Interviewer: A tyrosine lies between an aspartate and a glutamate on one strand of our target, a subtilisin inhibitor-like protein from Prauserella shujinwangii. Facing it is a 63-residue minibinder.

Target sequence: MNRRRVAAVTSAVLSTLALAAPAGAEARTGAPWGCAVDVYYEVDAHGYVTGYPAAVCGGRGSAQYVYIKITASITRDAAAFLDSSDTSYVKDAPYGPGTYPGIGVRARKLAGRQEFCTHVDLRWALGGPAQSTHGKACARY

Starting binder: MDELIERVERLAPDEQDRHAARYFIFKWRRGRLTAREVARDLKRNFKDPAAAEELIRLLNEHA

How do they meet?

Designer: That is the target's Tyr40, flanked by Asp38 and Glu42. The binder's second helix crosses this strand and reaches the target's Tyr52, Pro101 and Ile103, while its third helix meets the target around Gly98 to Tyr100. Every structure and effect on binding here is computed, not measured.

Interviewer: The first candidate changes the binder's Asp2 to Ala, Gln16 to Asn and Phe26 to Met. Is binding worse or better?

Designer: Far worse, by prediction, with no reliable placement on the target. In the second helix, Gln16 originally lies against the target's Thr87 and Ile103, and Phe26 against Tyr40 and Glu42. Asp2, in the first helix, only grazes the target's Arg3. Lost reach or a lost ring could matter, but I can't separate them.

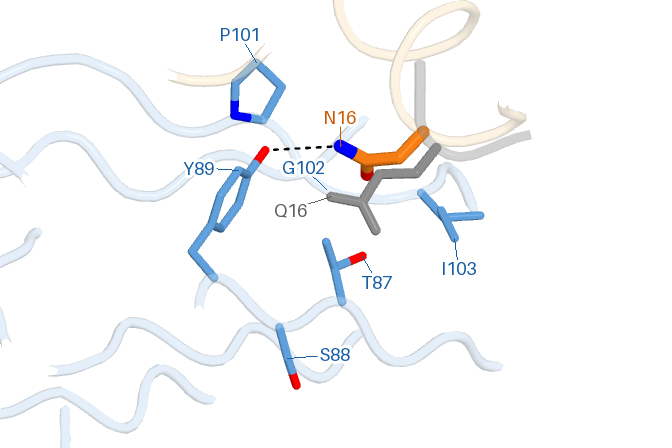
Gln16 to Asn near the target's Thr87 and Ile103, with the old side chain gray, the new one orange and target residues blue. In every panel, a dashed line is a polar contact in that particular model; the text follows the consensus of the predictions, so the two can differ.

Interviewer: Do Asp2 to His, Arg22 to Lys and Phe26 to Leu bring stronger binding than the running best, our starting design?

Designer: No, predicted binding is about level. Lys22 keeps arginine's contact with the target's Tyr52 but loses the salt bridge to Glu42. Leu26 meets the target's Tyr40 and Tyr52, and His2 has no lasting contact. The binder shifts, gaining contacts through its Tyr23 and losing some along the third helix, which may even out.

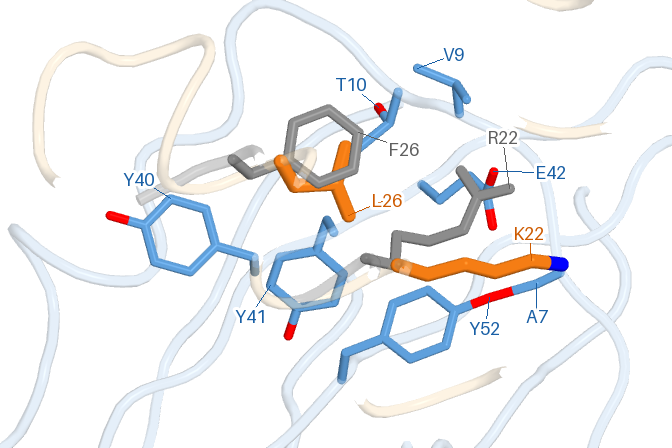
Phe26 to Leu and Arg22 to Lys beside the target's Tyr40, Glu42 and Tyr52.

Interviewer: With Lys27 to Ala, would you call the binder stronger or weaker?

Designer: Stronger, as modelled. This second-helix lysine forms a salt bridge with the target's Asp38, whereas alanine rests against Tyr40. The binder's Tyr23 gains contact with the target's Asp38, and its Phe26 with Arg3 and Tyr52. I infer that a small side chain lets the helix settle, which is worth more than the charge pair. This becomes the running best.

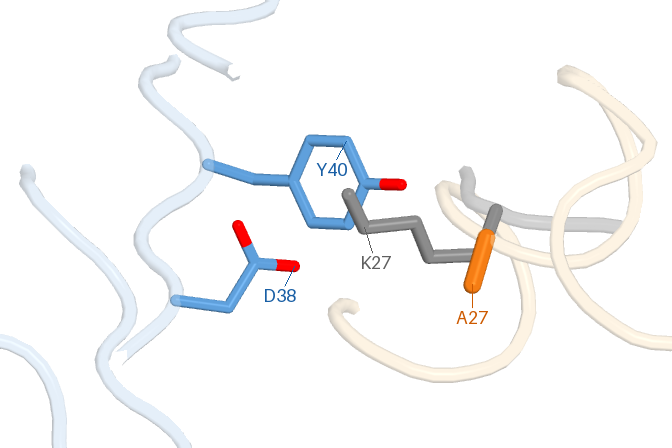
Lys27 to Ala beside the target's Asp38 and Tyr40.

Interviewer: Would it bind better or worse after Met1 to Leu, Arg30 to Met and Arg40 to Tyr?

Designer: Worse, the prediction says. Arg30, late in the second helix, lies against the target's Arg5, while methionine only brushes Arg3. Binder position 40 skims the target's Pro97 either way, and position 1 stays clear. Losing either arginine might be responsible, but the contacts don't settle it.

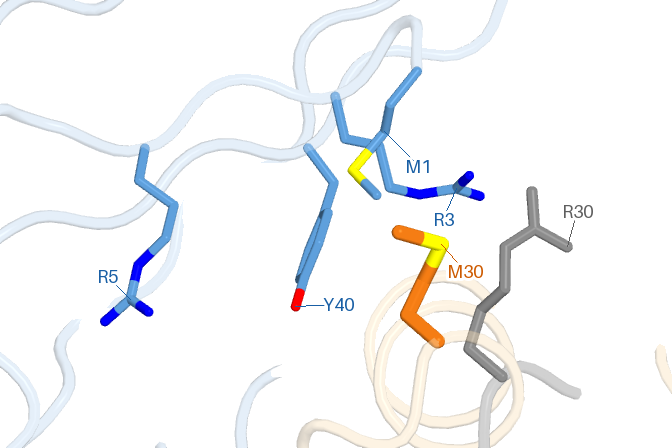
Arg30 to Met near the target's Arg3, Arg5 and Tyr40.

Interviewer: In what direction, if any, would Glu6 to Arg move binding?

Designer: It is expected to stay put. Neither side chain at this first-helix position keeps contact with the target, which probably explains why reversing the charge matters so little.

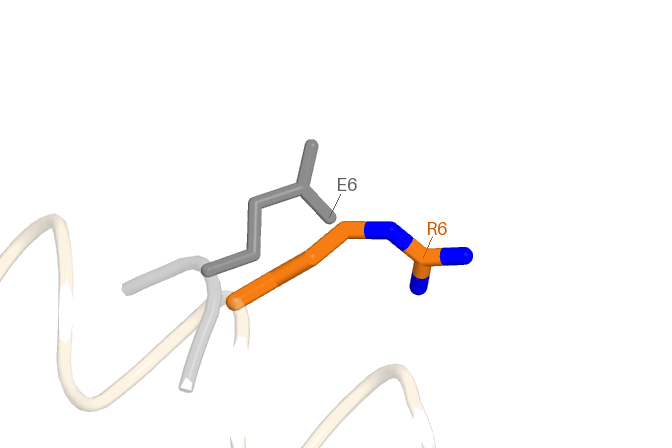
Glu6 to Arg, with no target residue close enough to be drawn.

Interviewer: Do Phe26 to Ile, Asp41 to Ser and Asn45 to Gln make it bind better?

Designer: No, computed binding stays about the same. Ile26 keeps the target's Tyr40 and Glu42 but lets go of Arg3 and Tyr52. In the third helix, Ser41 loses aspartate's contact with the target's Gly98 and hydrogen bond to the Thr99 backbone. Gln45 preserves asparagine's own bond to that backbone and its contacts with Tyr89 and Tyr100, so either amide seems to serve.

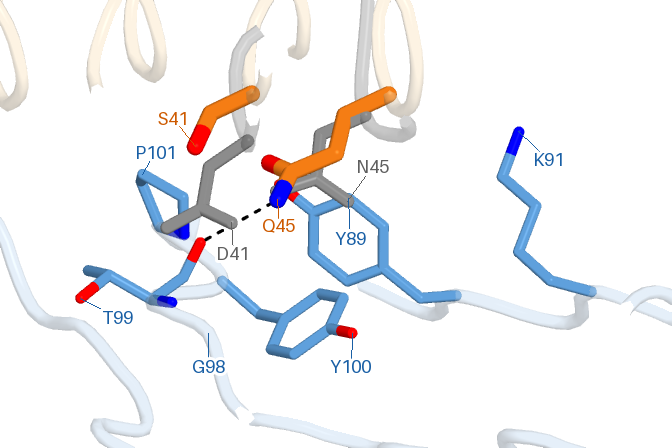
Asn45 to Gln and Asp41 to Ser near the target's Tyr89, Gly98, Thr99 and Tyr100.

Interviewer: Is binding worse or better with Asp2 to His, His19 to Tyr and Arg22 to Phe?

Designer: Better, by prediction. In the second helix, Tyr19 covers the target's Tyr52, Ile103 and Gly104 as histidine does, without the hydrogen bond to Gly104's backbone. Phe22 stays against Tyr52 and gives up the salt bridge to the target's Glu42, which the binder's Arg30 takes over. His2 makes no stable contact. Aromatic rings plausibly suit this largely nonpolar patch, though no substitution earns the credit alone. All three join Ala27 in the running best.

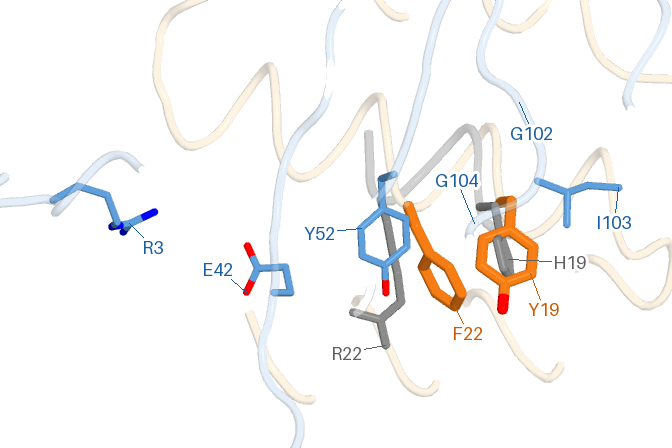
His19 to Tyr and Arg22 to Phe near the target's Glu42, Tyr52, Ile103 and Gly104.

Interviewer: Do Tyr19 to His, Phe24 to Gln and Ala27 to Met bring stronger binding?

Designer: No, modelled binding weakens sharply. His19 regains its bond to the target's Gly104 backbone. But Phe24 spans the target's Thr99 and Pro101, and polar glutamine reaches only Pro101. Met27 adds the target's Arg5 to alanine's contact with Tyr40, and the binder's Arg30 loses its salt bridge. Removing a ring and restoring bulk at 27 are both plausible costs.

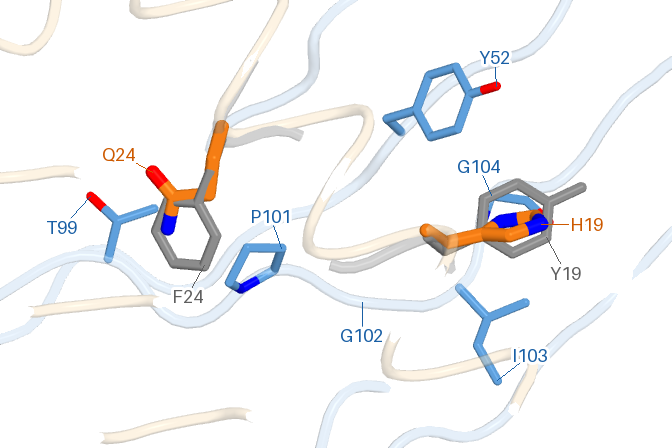
Tyr19 to His and Phe24 to Gln near the target's Tyr52, Thr99, Pro101 and Gly104.

Interviewer: Would Arg29 to Leu, Arg32 to Leu and Asp41 to Ser give a stronger or weaker binder?

Designer: A much weaker one is predicted. The binder's Arg29 and Arg32, around the end of the second helix, sit near the target's Arg3 and Arg5, so removing them might seem to relieve repulsion. Yet neither leucine finds a partner, and Ser41 again loses the target's Gly98 and Thr99. The binder shifts, and its Tyr23 leaves the target's Tyr52 and Pro53. Ser41 was tolerated in an earlier combination, so the cause is unclear.

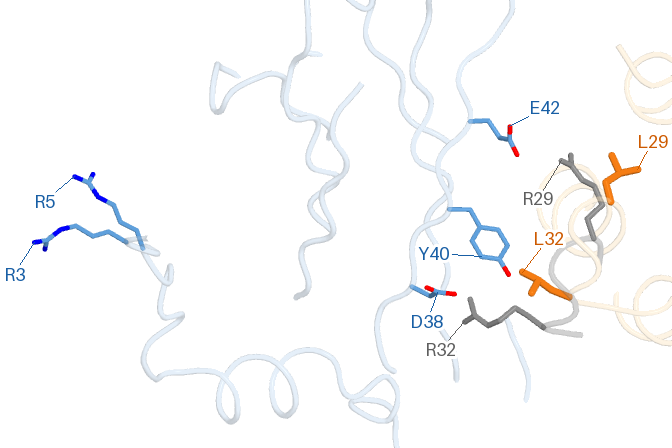
Arg32 to Leu and Arg29 to Leu near the target's Arg3 and Arg5.

Interviewer: Would it bind better or worse after Glu15 to Gly, Phe26 to Tyr and Arg29 to Tyr?

Designer: Much worse, going by the prediction. Tyr26 adds contact with the target's Tyr40 and a hydrogen bond to Glu42, but the binder's Arg30 loses its bridge to that glutamate. Gly15 gives up the target's Ile103, and Tyr29 finds no partner. Glycine may also loosen the second helix.

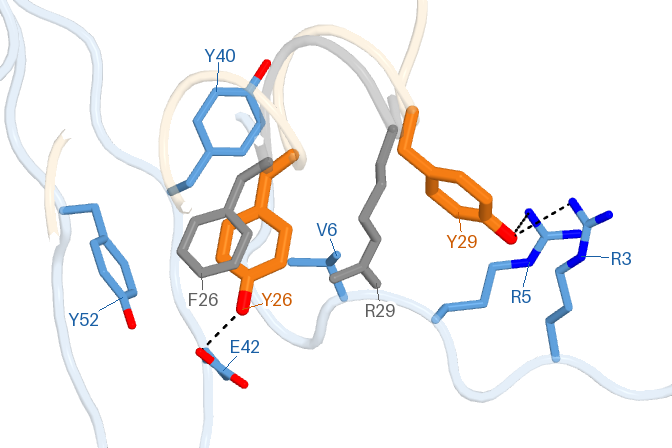
Phe26 to Tyr and Arg29 to Tyr near the target's Arg3, Tyr40, Glu42 and Tyr52.

Interviewer: Which way, if any, would Glu15 to Val, Phe24 to Tyr and Ala27 to Ser move binding?

Designer: Steeply downward, as computed, leaving no trustworthy pose. The original residues touch the target's Ile103, its Thr99 and Pro101, and its Tyr40, respectively. New hydroxyls may be unwelcome at those close contacts, and valine is a poor helix former, but these are guesses.

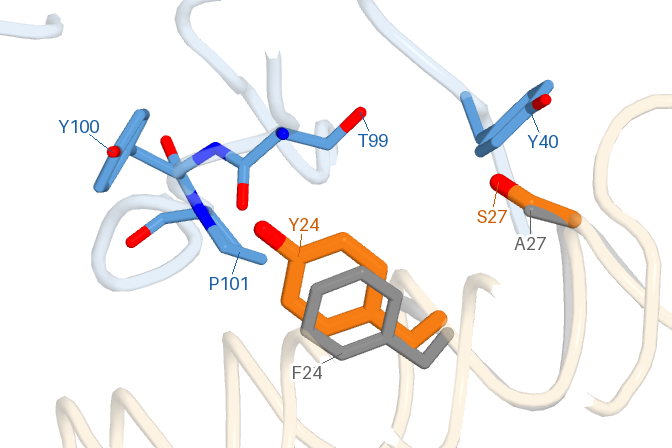
Phe24 to Tyr and Ala27 to Ser, laid onto the earlier design's pose, near the target's Tyr40, Thr99 and Pro101.

Interviewer: Does Tyr23 to Leu make it bind better?

Designer: No, expected binding is about the same. This central tyrosine hydrogen-bonds to the target's Asp38 and touches Tyr40, Tyr52, Pro53, Ala54, Thr99 and Pro101. Leucine drops the bond, Pro53 and Thr99 but keeps the rest, suggesting that nonpolar filling is what counts. The binder's Gln16 also loses a hydrogen bond to the target's Ser88 backbone, at no evident cost.

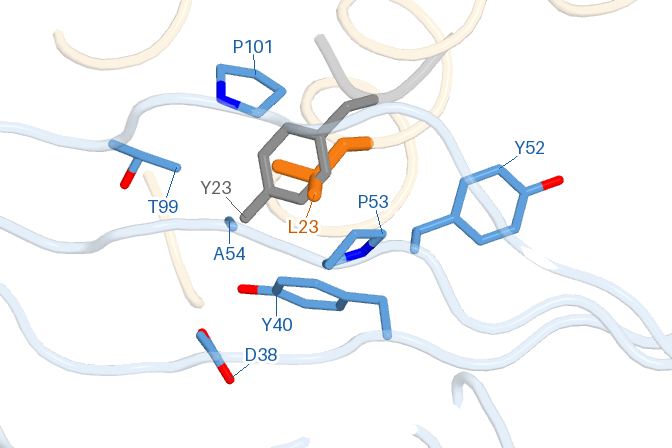
Tyr23 to Leu among the target's Asp38, Tyr40, Tyr52, Ala54 and Pro101.

Interviewer: Is binding worse or better with Gln16 to Arg?

Designer: Neither, by prediction. Arginine keeps glutamine's contact with the target's Thr87 and its bond to the Ser88 backbone, and also reaches Tyr89. Both are long, flexible hydrogen-bond donors, which may make them interchangeable. The running best keeps glutamine.

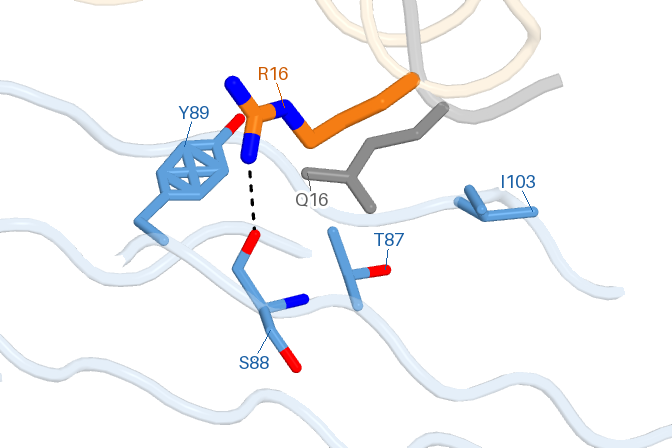
Gln16 to Arg beside the target's Thr87, Ser88 and Tyr89.

Interviewer: Do Glu15 to Leu, Arg29 to Gln and Arg30 to Ser bring stronger binding?

Designer: No, predicted binding weakens. Leu15 still touches the target's Ile103, and Gln29 no longer engages the target near Arg3. Arg30 lies against the target's Tyr40 and pairs with Glu42, whereas short, neutral serine offers just a hydrogen bond to Tyr40. The lost salt bridge is a reasonable suspect, though it isn't isolated.

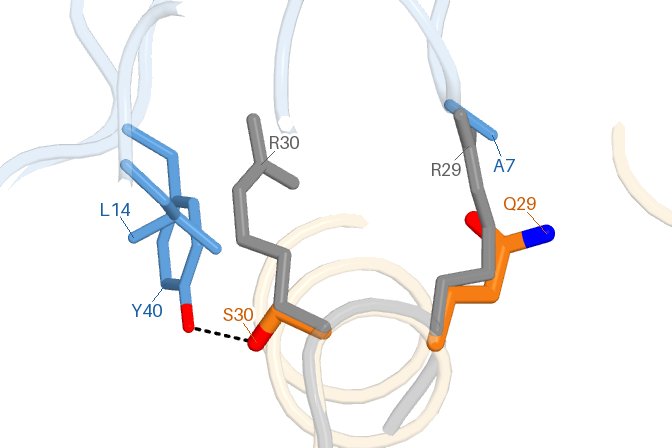
Arg30 to Ser and Arg29 to Gln, with the old binder laid onto the new pose, near the target's Ala7, Leu14 and Tyr40.

Interviewer: With Gln16 to Trp, would you call the binder stronger or weaker?

Designer: Far weaker, as modelled. Tryptophan lies along the target's Thr87, Ser88 and Tyr89 and hydrogen-bonds to Tyr89. However, the bond to Ser88's backbone goes, and the binder's Glu15 leaves the target's Ile103. The rigid ring may be too bulky for this end of the helix to seat properly.

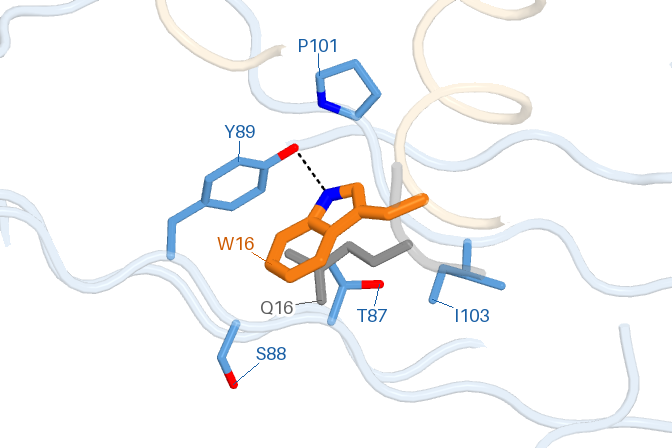
Gln16 to Trp near the target's Thr87, Ser88, Tyr89 and Ile103.

Interviewer: Would it bind better or worse after Tyr23 to Arg, Phe26 to Lys and Asn45 to Trp?

Designer: Far worse is the prediction, with no dependable bound arrangement. Charges replace the rings that cover the target's Tyr52 and its neighbours, and a large ring replaces the amide bonded to the target's Thr99 backbone. Burying charge is usually costly, but any of these could contribute.

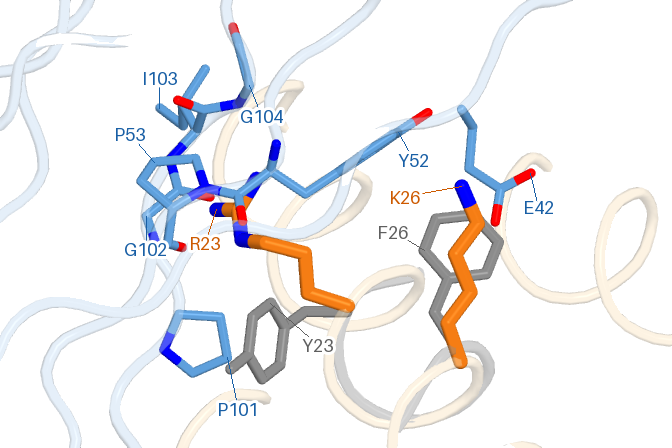
Tyr23 to Arg and Phe26 to Lys, laid onto the earlier design's pose, near the target's Glu42, Tyr52 and Pro101.

Interviewer: In what direction, if any, would Gln16 to Gly move binding?

Designer: Far downward, as computed. Glycine loses the target's Thr87 and Ser88, merely grazes Ile103 and may destabilize the helix. The Ser88 bond alone is unlikely to explain this, since the Leu23 candidate does without it. Taken with the asparagine, arginine and tryptophan candidates, it suggests a need for length with flexibility.

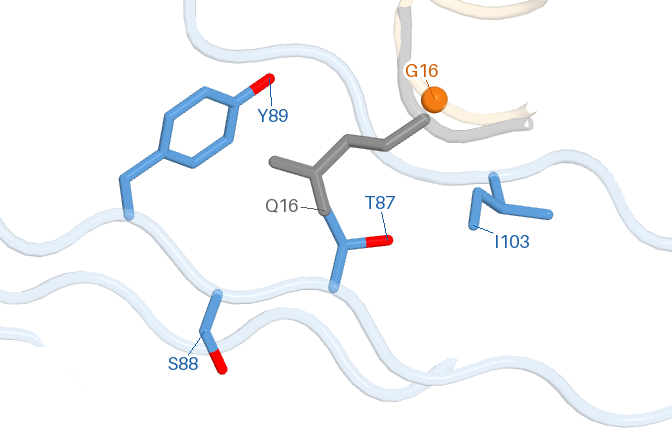
Gln16 to Gly near the target's Thr87, Ser88 and Ile103.

Interviewer: Does Tyr23 to Phe make it bind better?

Designer: No, predicted binding hardly changes. Phenylalanine keeps the ring's contacts, from the target's Tyr40 across to Pro101, and loses only the hydrogen bond to Asp38. As with leucine, the hydroxyl looks dispensable.

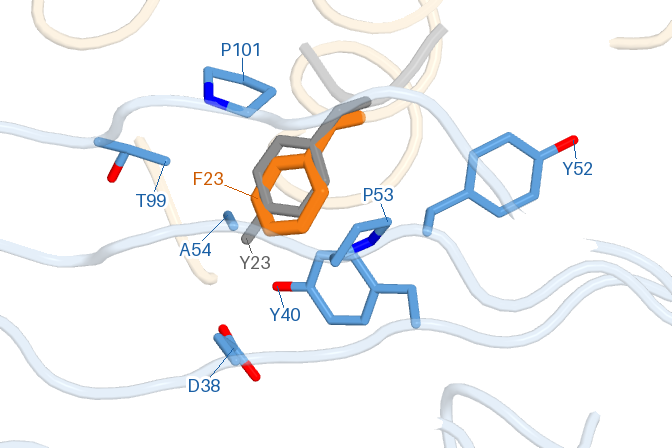
Tyr23 to Phe among the target's Asp38, Tyr40, Tyr52 and Pro101.

Interviewer: Which design is best overall?

Designer: The one carrying Asp2 to His, His19 to Tyr, Arg22 to Phe and Lys27 to Ala. It is predicted to bind far better than the starting design, with a confidently modelled interface.

Final binder: MHELIERVERLAPDEQDRYAAFYFIFAWRRGRLTAREVARDLKRNFKDPAAAEELIRLLNEHA

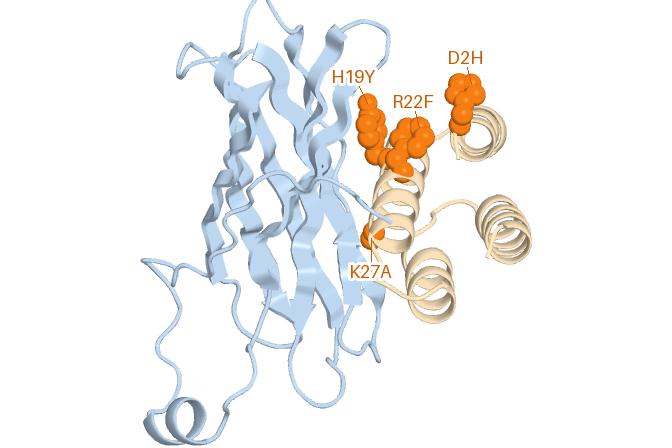
The whole final complex, with the target pale blue, the binder pale orange and side chains that differ from the start as orange spheres.

Interviewer: So what does this target want from a binder?

Designer: The predictions favor a helix with a largely nonpolar face. Binder position 23 sits centrally among the target's Tyr40, Tyr52, Ala54 and Pro101, and accepts Tyr, Phe or Leu. Position 27 does best with small alanine against the target's Tyr40. Position 16 favors long, flexible Gln or Arg beside the target's Thr87 and Ser88, so avoid Gly and Trp there.

The remaining preferences come from combined substitutions and are less certain. They favor aromatic rings at binder positions 19 and 22 over the target's Tyr52, Phe24 against its Pro101, a hydrophobic residue at 26, Arg30 near its Glu42 and an amide at 45 for its Thr99 backbone. Be wary of charges at 23 and 26, polar replacements at 24, or removing the binder's arginines at 29, 30 and 32. An extra hydrogen bond or salt bridge does not, by itself, promise better predicted binding.